# Editing a nanobody against the RelE toxin

The surface under study runs along the N-terminal strand of RelE, an addiction module toxin from Lactobacillaceae, and onto the helices beside it. It mixes exposed backbone with aromatic, aliphatic and positively charged side chains. The binder is a 121-residue nanobody (VHH). All structures and binding outcomes here are computed predictions, not measurements.

Target sequence: MYAVKYEPQFKKDYKKFKKDHPELIKDFKNTVNQLVNKGKVGDGYDLHPLDKRGGNCSGHFDYHLSDGKVDVVVIYKPHKTNPIIRLVRIGNHGDLFEGKETY

Starting nanobody: DVQLQESGGGSVQAGGSLTLSCTASGLTSSDYIFGWYRQAPGKERELIATINDIDLANYKDSVQGRFIITRDNTGDNTKSTVTLQMNRLKPEDTAVYYCNTYPSDSDPPTWGQGTRVTVSS

Predicted complex (target, then binder):
Amino acid sequence: MYAVKYEPQFKKDYKKFKKDHPELIKDFKNTVNQLVNKGKVGDGYDLHPLDKRGGNCSGHFDYHLSDGKVDVVVIYKPHKTNPIIRLVRIGNHGDLFEGKETY
Amino acid sequence: DVQLQESGGGSVQAGGSLTLSCTASGLTSSDYIFGWYRQAPGKERELIATINDIDLANYKDSVQGRFIITRDNTGDNTKSTVTLQMNRLKPEDTAVYYCNTYPSDSDPPTWGQGTRVTVSS
């Protein structure tokens, strides 16, 4: 079992996500339960490491809610040594990346 | 310098309910994550429930739907009361229950004495 820590920017993103996509709240909570119990999300969430090696993307993963039907991405970072998963961002590609490939 | 004390343990028959409390003091912000662990005889300590600083709770699958973690902070965020409501208890829930914070900027959490829960069939 993993603990989940929400980064400050994730908390802001989450407030917007709840307003924009209330229909996806249950799906998001299911993914957090999978992270807590398994350390990863299942196959239907299109889980990928972030391949960009500039800036702060090292050790980060992303996954997609709604089987990709709606543009909502969750970015998280597992801690190297402690059983902790940091939720970093949630939102659409435009908001999270703003056309940038680095942090 | 965070201090934690568990209470509310006891004996209950299967199907019963019990409420555990954890009083945390010495907090310096609202950013702490709290967790409940348990250790059954002859087993390793396991994390079963967490609650973060925005009151989002997460549960191990074995307690999901039966246990409810909540938190109530003082207005200045120096103290918190973390509660574990345990419902539909089973004999396999018999353990010593511990609360702790998830990790501060420093070392692994210090374990207290815990509170014992016994569920008889």

Numbering is sequential along each chain rather than by an antibody scheme, and residues belong to the binder unless labelled as the target's. Initially, CDR2 lies against target Ala3, Tyr6, Lys11, Val36 and Asn37, with framework residues touching target Met1 and Asn37. CDR1 reaches target Lys5, and CDR3 reaches target Ile84. Each mutant is made from and compared with the reference, the best design so far.

## 1. Positions 33 and 53

With Ile33 to Leu in CDR1 and Asp53 to Glu in CDR2, predicted binding is essentially unchanged. Leu33 rests against target Lys5 as isoleucine does. The longer Glu53 keeps the salt bridge to target Lys11, adding packing there and a hydrogen bond to the backbone of target Tyr6. These bring no evident net gain, and the starting design remains the reference.

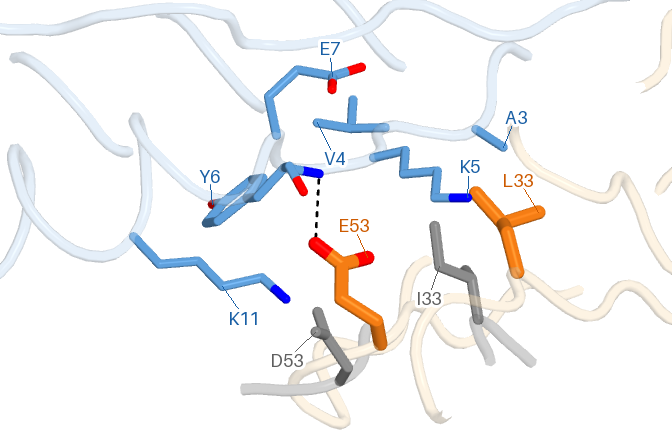
Ile33 to Leu and Asp53 to Glu near target Lys5, Tyr6 and Lys11, with old side chains gray, new ones orange and target residues blue. In every panel, a dashed line is a polar contact in that particular model; the description keeps to bonds found in a majority of the models.

## 2. Positions 33, 52, 54 and 59

Combining Ile33 to Leu, Asn52 to Arg, Ile54 to Ser and Tyr59 to Phe is predicted to weaken binding. The mutant has no reliable placement and is set aside. Serine may be too small to replace Ile54 against target Tyr6 and Lys11, while Arg52 could bring positive charge near that lysine.

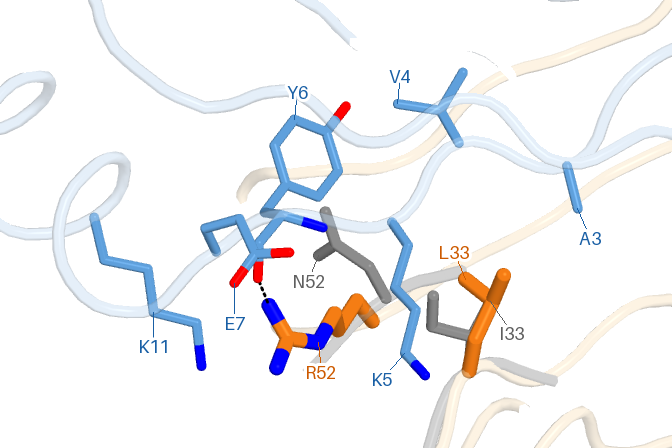
Asn52 to Arg and Ile33 to Leu beside target Val4, Lys5, Tyr6 and Lys11.

## 3. Positions 52 and 104

Asn52 to Phe with Ser104 to Asn is predicted to stabilize the complex, and this mutant becomes the reference. Where Asn52 only grazes the target, Phe52 packs against target Tyr6 and Lys11. In CDR3, Ser104 has no lasting contact, but Asn104 lies against target Tyr6 and hydrogen-bonds to its backbone, a good use of an amide beside an exposed strand.

The binder also shifts. Ile33 reaches target Tyr6, and Asp55 gains a salt bridge to target Lys18 and a backbone hydrogen bond to target Lys29. Lost are the Asp53 salt bridge and the packing of Thr50 on target Ala3 and Ile54 on target Tyr6. Neither edit can be credited alone.

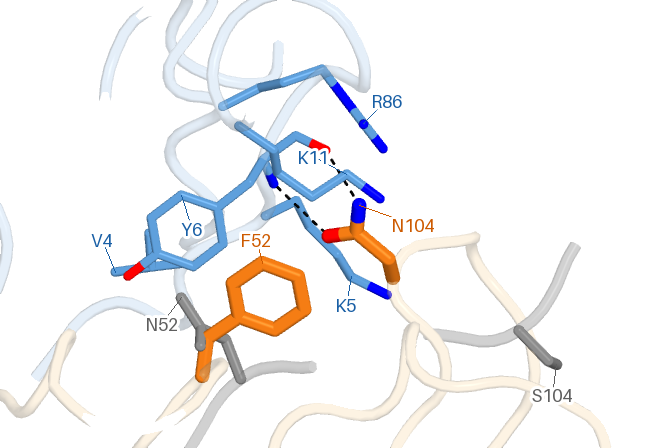
Asn52 to Phe and Ser104 to Asn around target Lys5, Tyr6 and Lys11.

## 4. Positions 56 and 102

The mutant carrying Leu56 to Ile and Tyr102 to Glu is predicted to bind worse and is not kept. Its placement is uncertain. In the reference, Leu56 nestles among target Tyr6, Tyr14 and Phe28, an aromatic patch that may fit isoleucine's branching poorly. Glutamate is also a doubtful substitute for Tyr102 against nonpolar target Ala3.

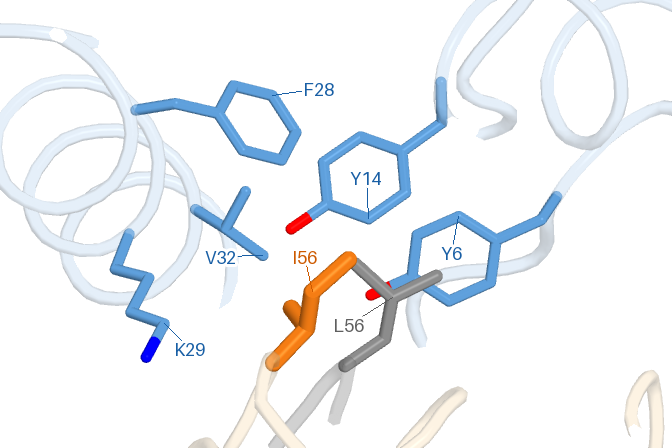
Leu56 to Ile among target Tyr6, Tyr14 and Phe28.

## 5. Positions 52, 56, 59 and 102

Predicted binding is weaker with Phe52 to Leu, Leu56 to Phe, Tyr59 to Trp and Tyr102 to Arg, so the reference stands. Leu52 keeps target Tyr6 but loses target Lys11, Phe56 trades target Phe28 for Phe10, and Arg102 moves from target Ala3 to Ile84. Although Asn58 gains a hydrogen bond to target Tyr6, backbone bonds disappear between position 59 and target Asn37 and between Asp55 and target Lys29. The bulkier rings may unseat CDR2.

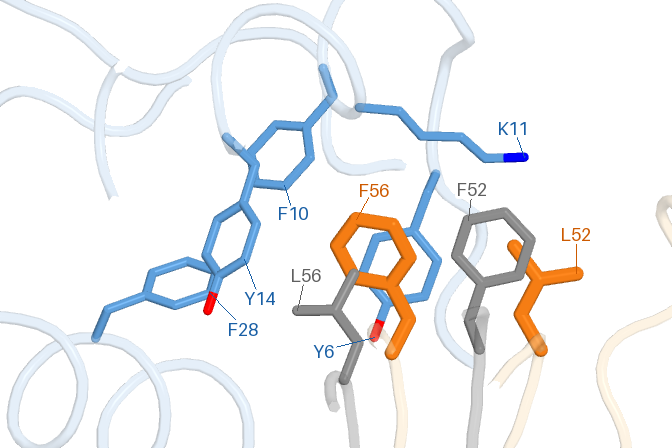
Leu56 to Phe and Phe52 to Leu near target Tyr6, Phe10, Lys11 and Tyr14.

## 6. Positions 31 and 109

Asp31 to Glu together with Pro109 to Glu is predicted to bind better, and both edits carry forward. Position 31 keeps its salt bridge to target Lys11, perhaps more comfortably with the longer side chain, while position 109 has no stable contact in either form. Ile54 gains packing on target Lys11 and Tyr14, and Asp55 loses target Lys18. The contacts only partly explain the gain.

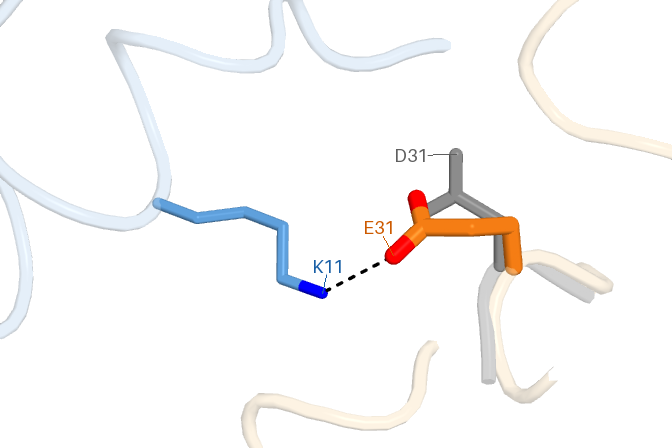
Asp31 to Glu beside target Lys11.

## 7. Positions 52, 54, 104 and 106

Phe52 to Leu, Ile54 to Leu, Asn104 to Gly and Ser106 to Met are together predicted to destabilize the complex severely. No dependable pose emerges, and none is retained. Glycine cannot reproduce the packing of Asn104 on target Tyr6, a plausible cause. Methionine might also crowd the spot where the Ser106 backbone bonds to target Lys5.

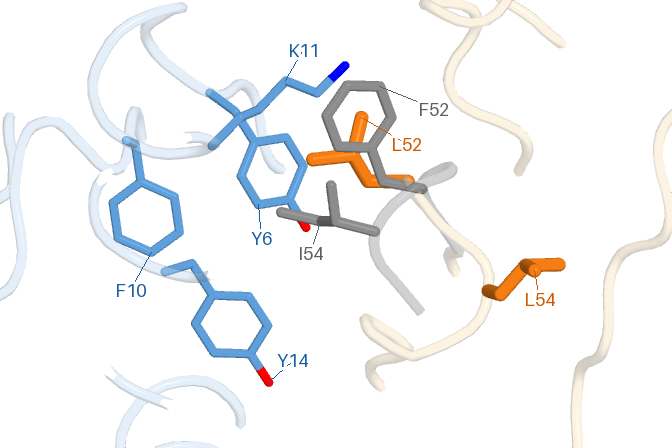
Ile54 to Leu and Phe52 to Leu, overlaid on the reference pose near target Tyr6, Phe10, Lys11 and Tyr14.

## 8. Positions 59, 102 and 104

With Tyr59 to Thr, Tyr102 to Val and Asn104 to His, predicted binding is far weaker, leaving the reference in place. The binding geometry is unresolved. Tyr102 and Asn104 hydrogen-bond to the backbone of target Val4 and Tyr6, respectively, and histidine may not match the amide's geometry. Threonine could also disturb the backbone bonds from position 59 to target Asn33 and Asn37.

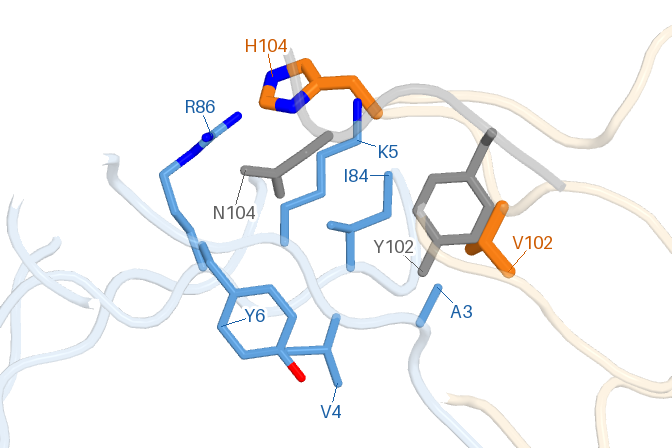
Asn104 to His and Tyr102 to Val, overlaid on the reference pose along target Val4, Lys5 and Tyr6.

## 9. Positions 31, 104, 106 and 107

A mutant with Glu31 to Ser, Asn104 to Ala, Ser106 to Trp and Asp107 to Glu is predicted to bind much worse. It cannot be placed with confidence and is dropped. Serine removes the charge that pairs with target Lys11, alanine removes the amide beside target Tyr6, and tryptophan adds bulk near target Lys5. Any of these could contribute.

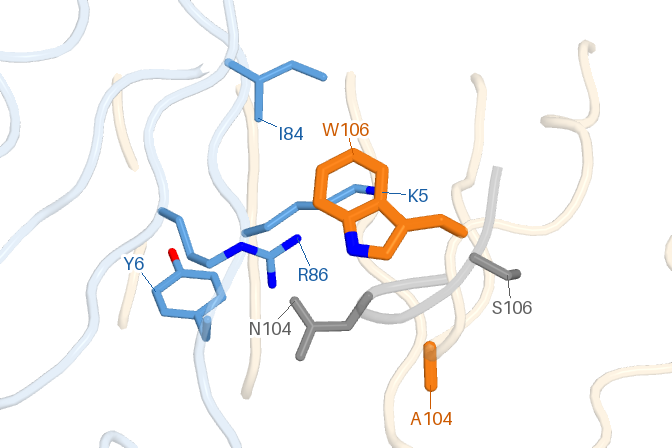
Ser106 to Trp and Asn104 to Ala, overlaid on the reference pose near target Lys5, Tyr6, Ile84 and Arg86.

## 10. Positions 54, 102 and 107

Predicted binding is stronger with Ile54 to Leu, Tyr102 to Thr and Asp107 to Ser, giving a new reference. Leu54 keeps target Lys11 and Tyr14 and exchanges target Phe10 for Lys15. Thr102 gives up the bond to target Val4 and only brushes target Lys5, while Ser107 makes no lasting contact.

Meanwhile, the Pro103 backbone bonds to target Lys5, Asn58 bonds to target Tyr6, and Asp53 packs on target Lys11. Smaller CDR3 side chains may let the loop settle against the strand. Leu54 also appears in mutant 7, so that loss probably owes more to the accompanying edits.

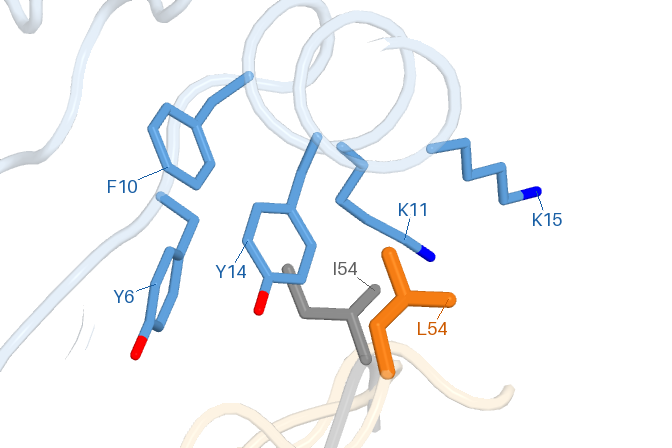
Ile54 to Leu near target Phe10, Lys11, Tyr14 and Lys15.

## 11. Positions 52 and 104

Phe52 to Asn paired with Asn104 to Thr is predicted to weaken binding greatly, and the reference is unchanged. The mutant lacks a trustworthy pose. Both original residues touch target Tyr6, and the shorter, branched threonine may fail to reach its backbone. This pair cannot show whether losing the phenyl ring matters.

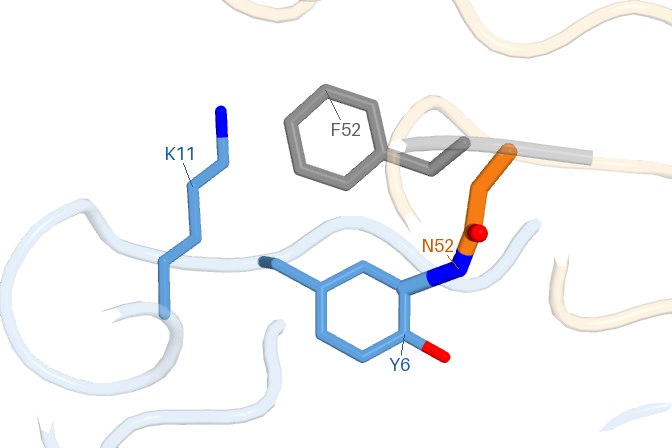
Phe52 to Asn beside target Tyr6 and Lys11.

## 12. Positions 50, 55, 58 and 104

The set Thr50 to Arg, Asp55 to Ser, Asn58 to Tyr and Asn104 to Val is predicted to destabilize the complex sharply. It yields no credible arrangement and is discarded. Ser55 cannot keep the salt bridge to target Lys29, Val104 has no polar side chain to offer target Tyr6, and Tyr58 may be too large where asparagine bonds to that same residue.

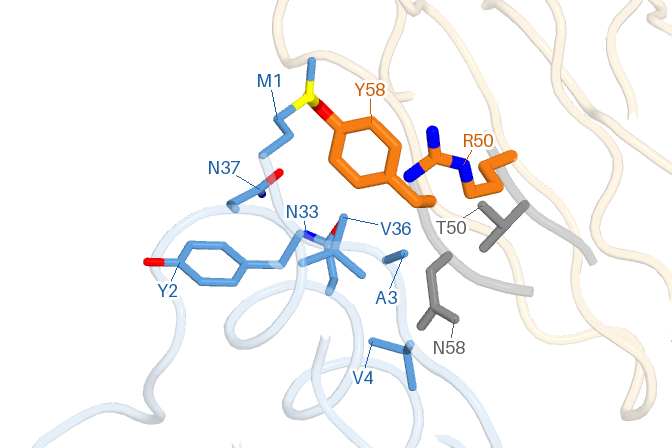
Asn58 to Tyr and Thr50 to Arg near target Met1, Val4, Asn33 and Val36.

## 13. Positions 50 and 52

Thr50 to Val with Phe52 to Ile gives much weaker predicted binding and is not adopted. No firm pose is found. Thr50 only skims target Met1, so its contacts explain little. Isoleucine, branched close to the backbone, may fit poorly where Phe52 meets target Tyr6 and Lys11.

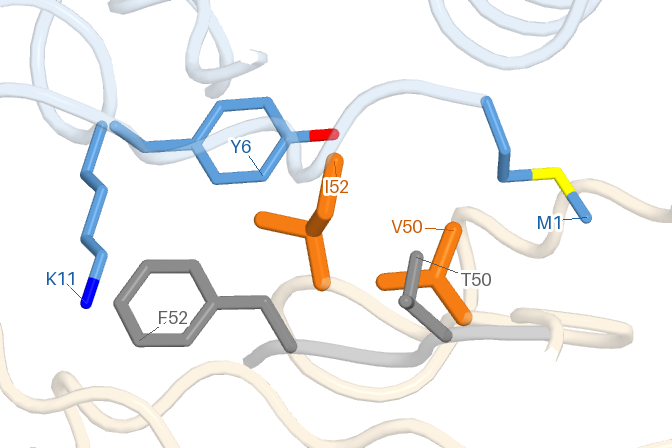
Phe52 to Ile and Thr50 to Val near target Met1, Tyr6 and Lys11.

## 14. Positions 30, 31 and 56

With Ser30 to Leu, Glu31 to Tyr and Leu56 to Tyr, the mutant is predicted to bind far worse. Its position is indeterminate, and the reference holds. Ser30 contributes little contact, but Tyr31 forfeits the salt bridge to target Lys11. Tyr56 may overfill the space that leucine occupies among target Tyr6, Phe10 and Tyr14.

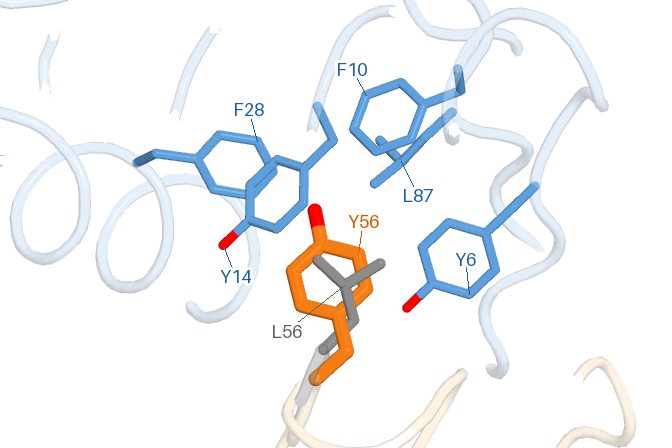
Leu56 to Tyr, overlaid on the reference pose among target Tyr6, Phe10, Tyr14 and Phe28.

## 15. Positions 33 and 58

Predicted binding falls steeply with Ile33 to Leu and Asn58 to Asp, and neither is kept. The complex has no well-defined pose. Leu33 is tolerated in mutant 1, albeit before the binder shifts, so suspicion falls more on Asp58. It replaces the neutral amide bonded to target Tyr6 with a charge that may be costly to bury.

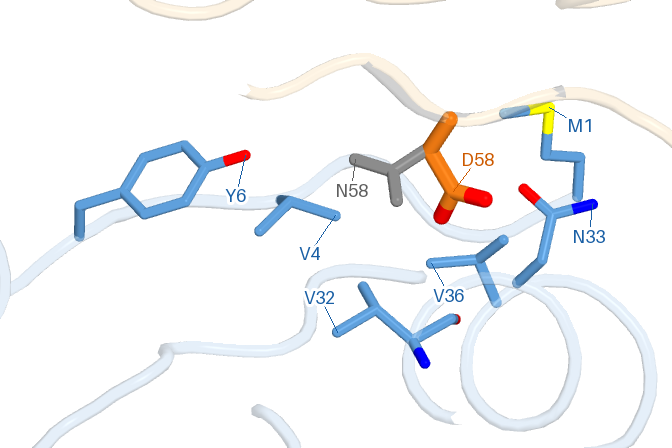
Asn58 to Asp, overlaid on the reference pose near target Tyr6, Val32, Asn33 and Val36.

## 16. Positions 33, 50, 56 and 102

Ile33 to Phe, Thr50 to Leu, Leu56 to Ser and Thr102 to Ile together give far weaker predicted binding. The mutant has no convincing placement and is left behind. Serine withdraws nonpolar surface from the target's aromatic patch, while the larger residues may crowd the target strand, particularly where Ile33 meets target Lys5 and Tyr6.

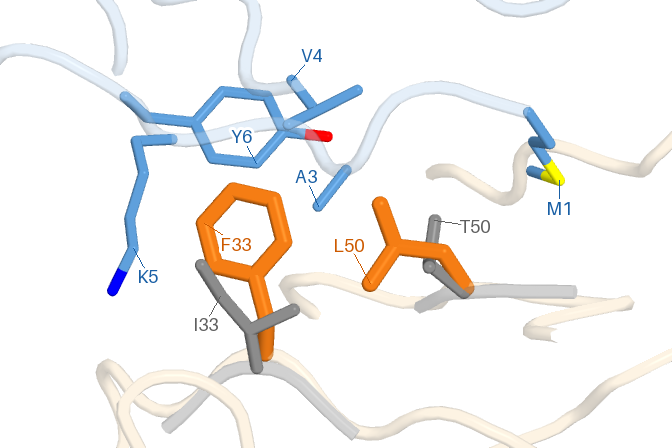
Ile33 to Phe and Thr50 to Leu, overlaid on the reference pose along target Met1, Ala3, Lys5 and Tyr6.

## 17. Positions 33 and 106

Ile33 to Lys plus Ser106 to Val is predicted to bind much worse, so the reference stays. Without a reliable pose, the cause is uncertain. Lys33 would put a positive charge next to target Lys5, and valine could distort the loop where the Ser106 backbone bonds to that lysine.

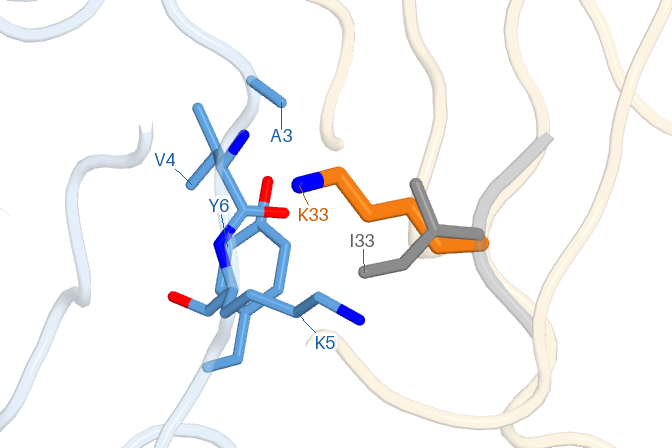
Ile33 to Lys, overlaid on the reference pose beside target Lys5 and Tyr6.

## 18. Positions 52, 55, 57 and 108

The combination of Phe52 to Asn, Asp55 to Glu, Ala57 to Ile and Pro108 to Asp is predicted to stabilize the complex and becomes the reference. Asn52 only grazes target Tyr6, but Asp53 now packs against and hydrogen-bonds to that residue, and Leu54 packs on it too. Glu55 meets target Lys29 through a backbone bond instead of a salt bridge. Ile57 and Asp108 make no stable contact.

Glu31 and Asp53 lose packing on target Lys11, as does Leu54 on target Lys15. Neighbors thus appear able to cover for the phenyl ring, which points toward Thr104 as the likelier problem in mutant 11.

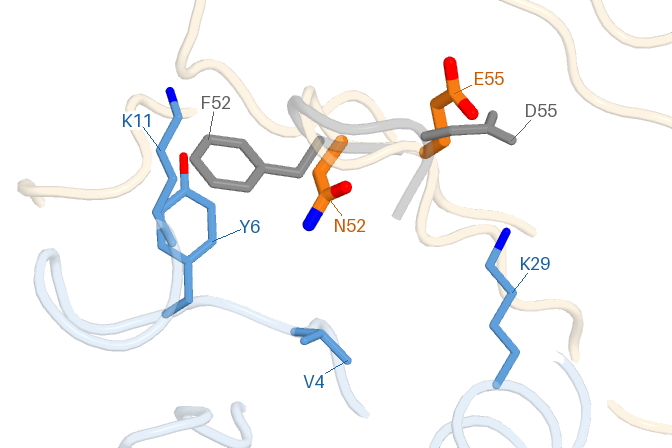
Phe52 to Asn and Asp55 to Glu near target Tyr6, Lys11 and Lys29.

## 19. Positions 103, 104 and 107

With Pro103 to Gly, Asn104 to Asp and Ser107 to Asn, predicted binding is far weaker, and the edits are not carried forward. No pose is well supported. Glycine may loosen the backbone that bonds to target Lys5. Aspartate resembles asparagine in shape but lacks its side-chain hydrogen bond donor, which could matter against the backbone of target Tyr6.

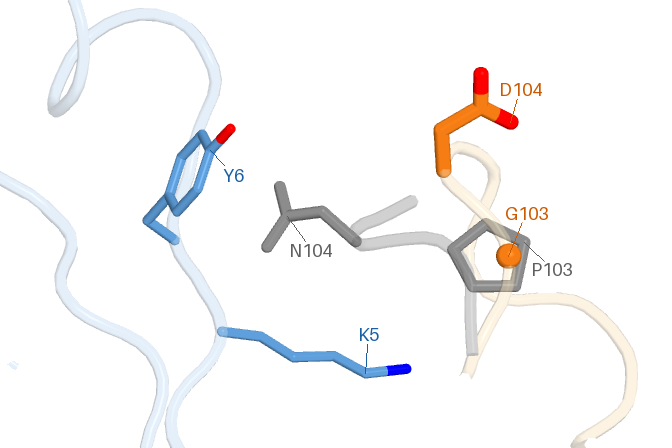
Asn104 to Asp and Pro103 to Gly, overlaid on the reference pose beside target Lys5 and Tyr6.

## The resulting design

Mutant 18 is the best overall, with a confidently modelled interface and much stronger predicted binding than the start. It carries Asp31 to Glu, Ile54 to Leu, Asp55 to Glu, Ala57 to Ile, Tyr102 to Thr, Ser104 to Asn, Asp107 to Ser, Pro108 to Asp and Pro109 to Glu. Position 52 is back to asparagine.

Final nanobody: DVQLQESGGGSVQAGGSLTLSCTASGLTSSEYIFGWYRQAPGKERELIATINDLELINYKDSVQGRFIITRDNTGDNTKSTVTLQMNRLKPEDTAVYYCNTTPNDSSDETWGQGTRVTVSS

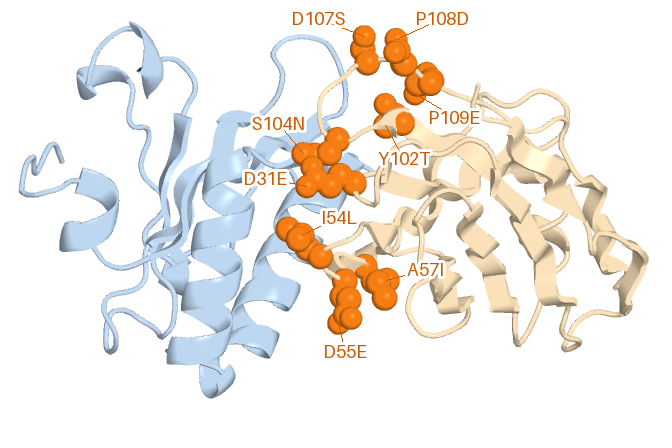
The final complex, with the target pale blue, the binder pale orange and side chains that differ from the start as orange spheres.

## What this target wants from a binder

Along the target's first strand, the predictions favor Ile33 against target Lys5 and a CDR3 that hydrogen-bonds to target Lys5 and Tyr6 through Pro103, Asn104 and Ser106. Every mutant that replaces Asn104 is predicted to bind far worse, although each also carries other edits.

On the helices, they favor leucines at 54 and 56 against the aromatic patch of target Tyr6, Phe10, Tyr14 and Phe28, with acidic residues at 31 and 53 pairing with target Lys11. A neutral amide at 58 and the backbones of Glu55, Tyr59 and Asp61 hold target Lys29, Asn33 and Asn37, while Leu47 and Lys60 cover target Met1. Aromatic rings at 52 and 102 are dispensable in the right setting.

The predictions disfavor resizing or rebranching Leu56, losing the acid at 31, placing positive charge near the target's lysines, swapping the amides at 58 and 104 for acids, and adding bulk at 106. Because edits come in groups, these preferences remain inferences.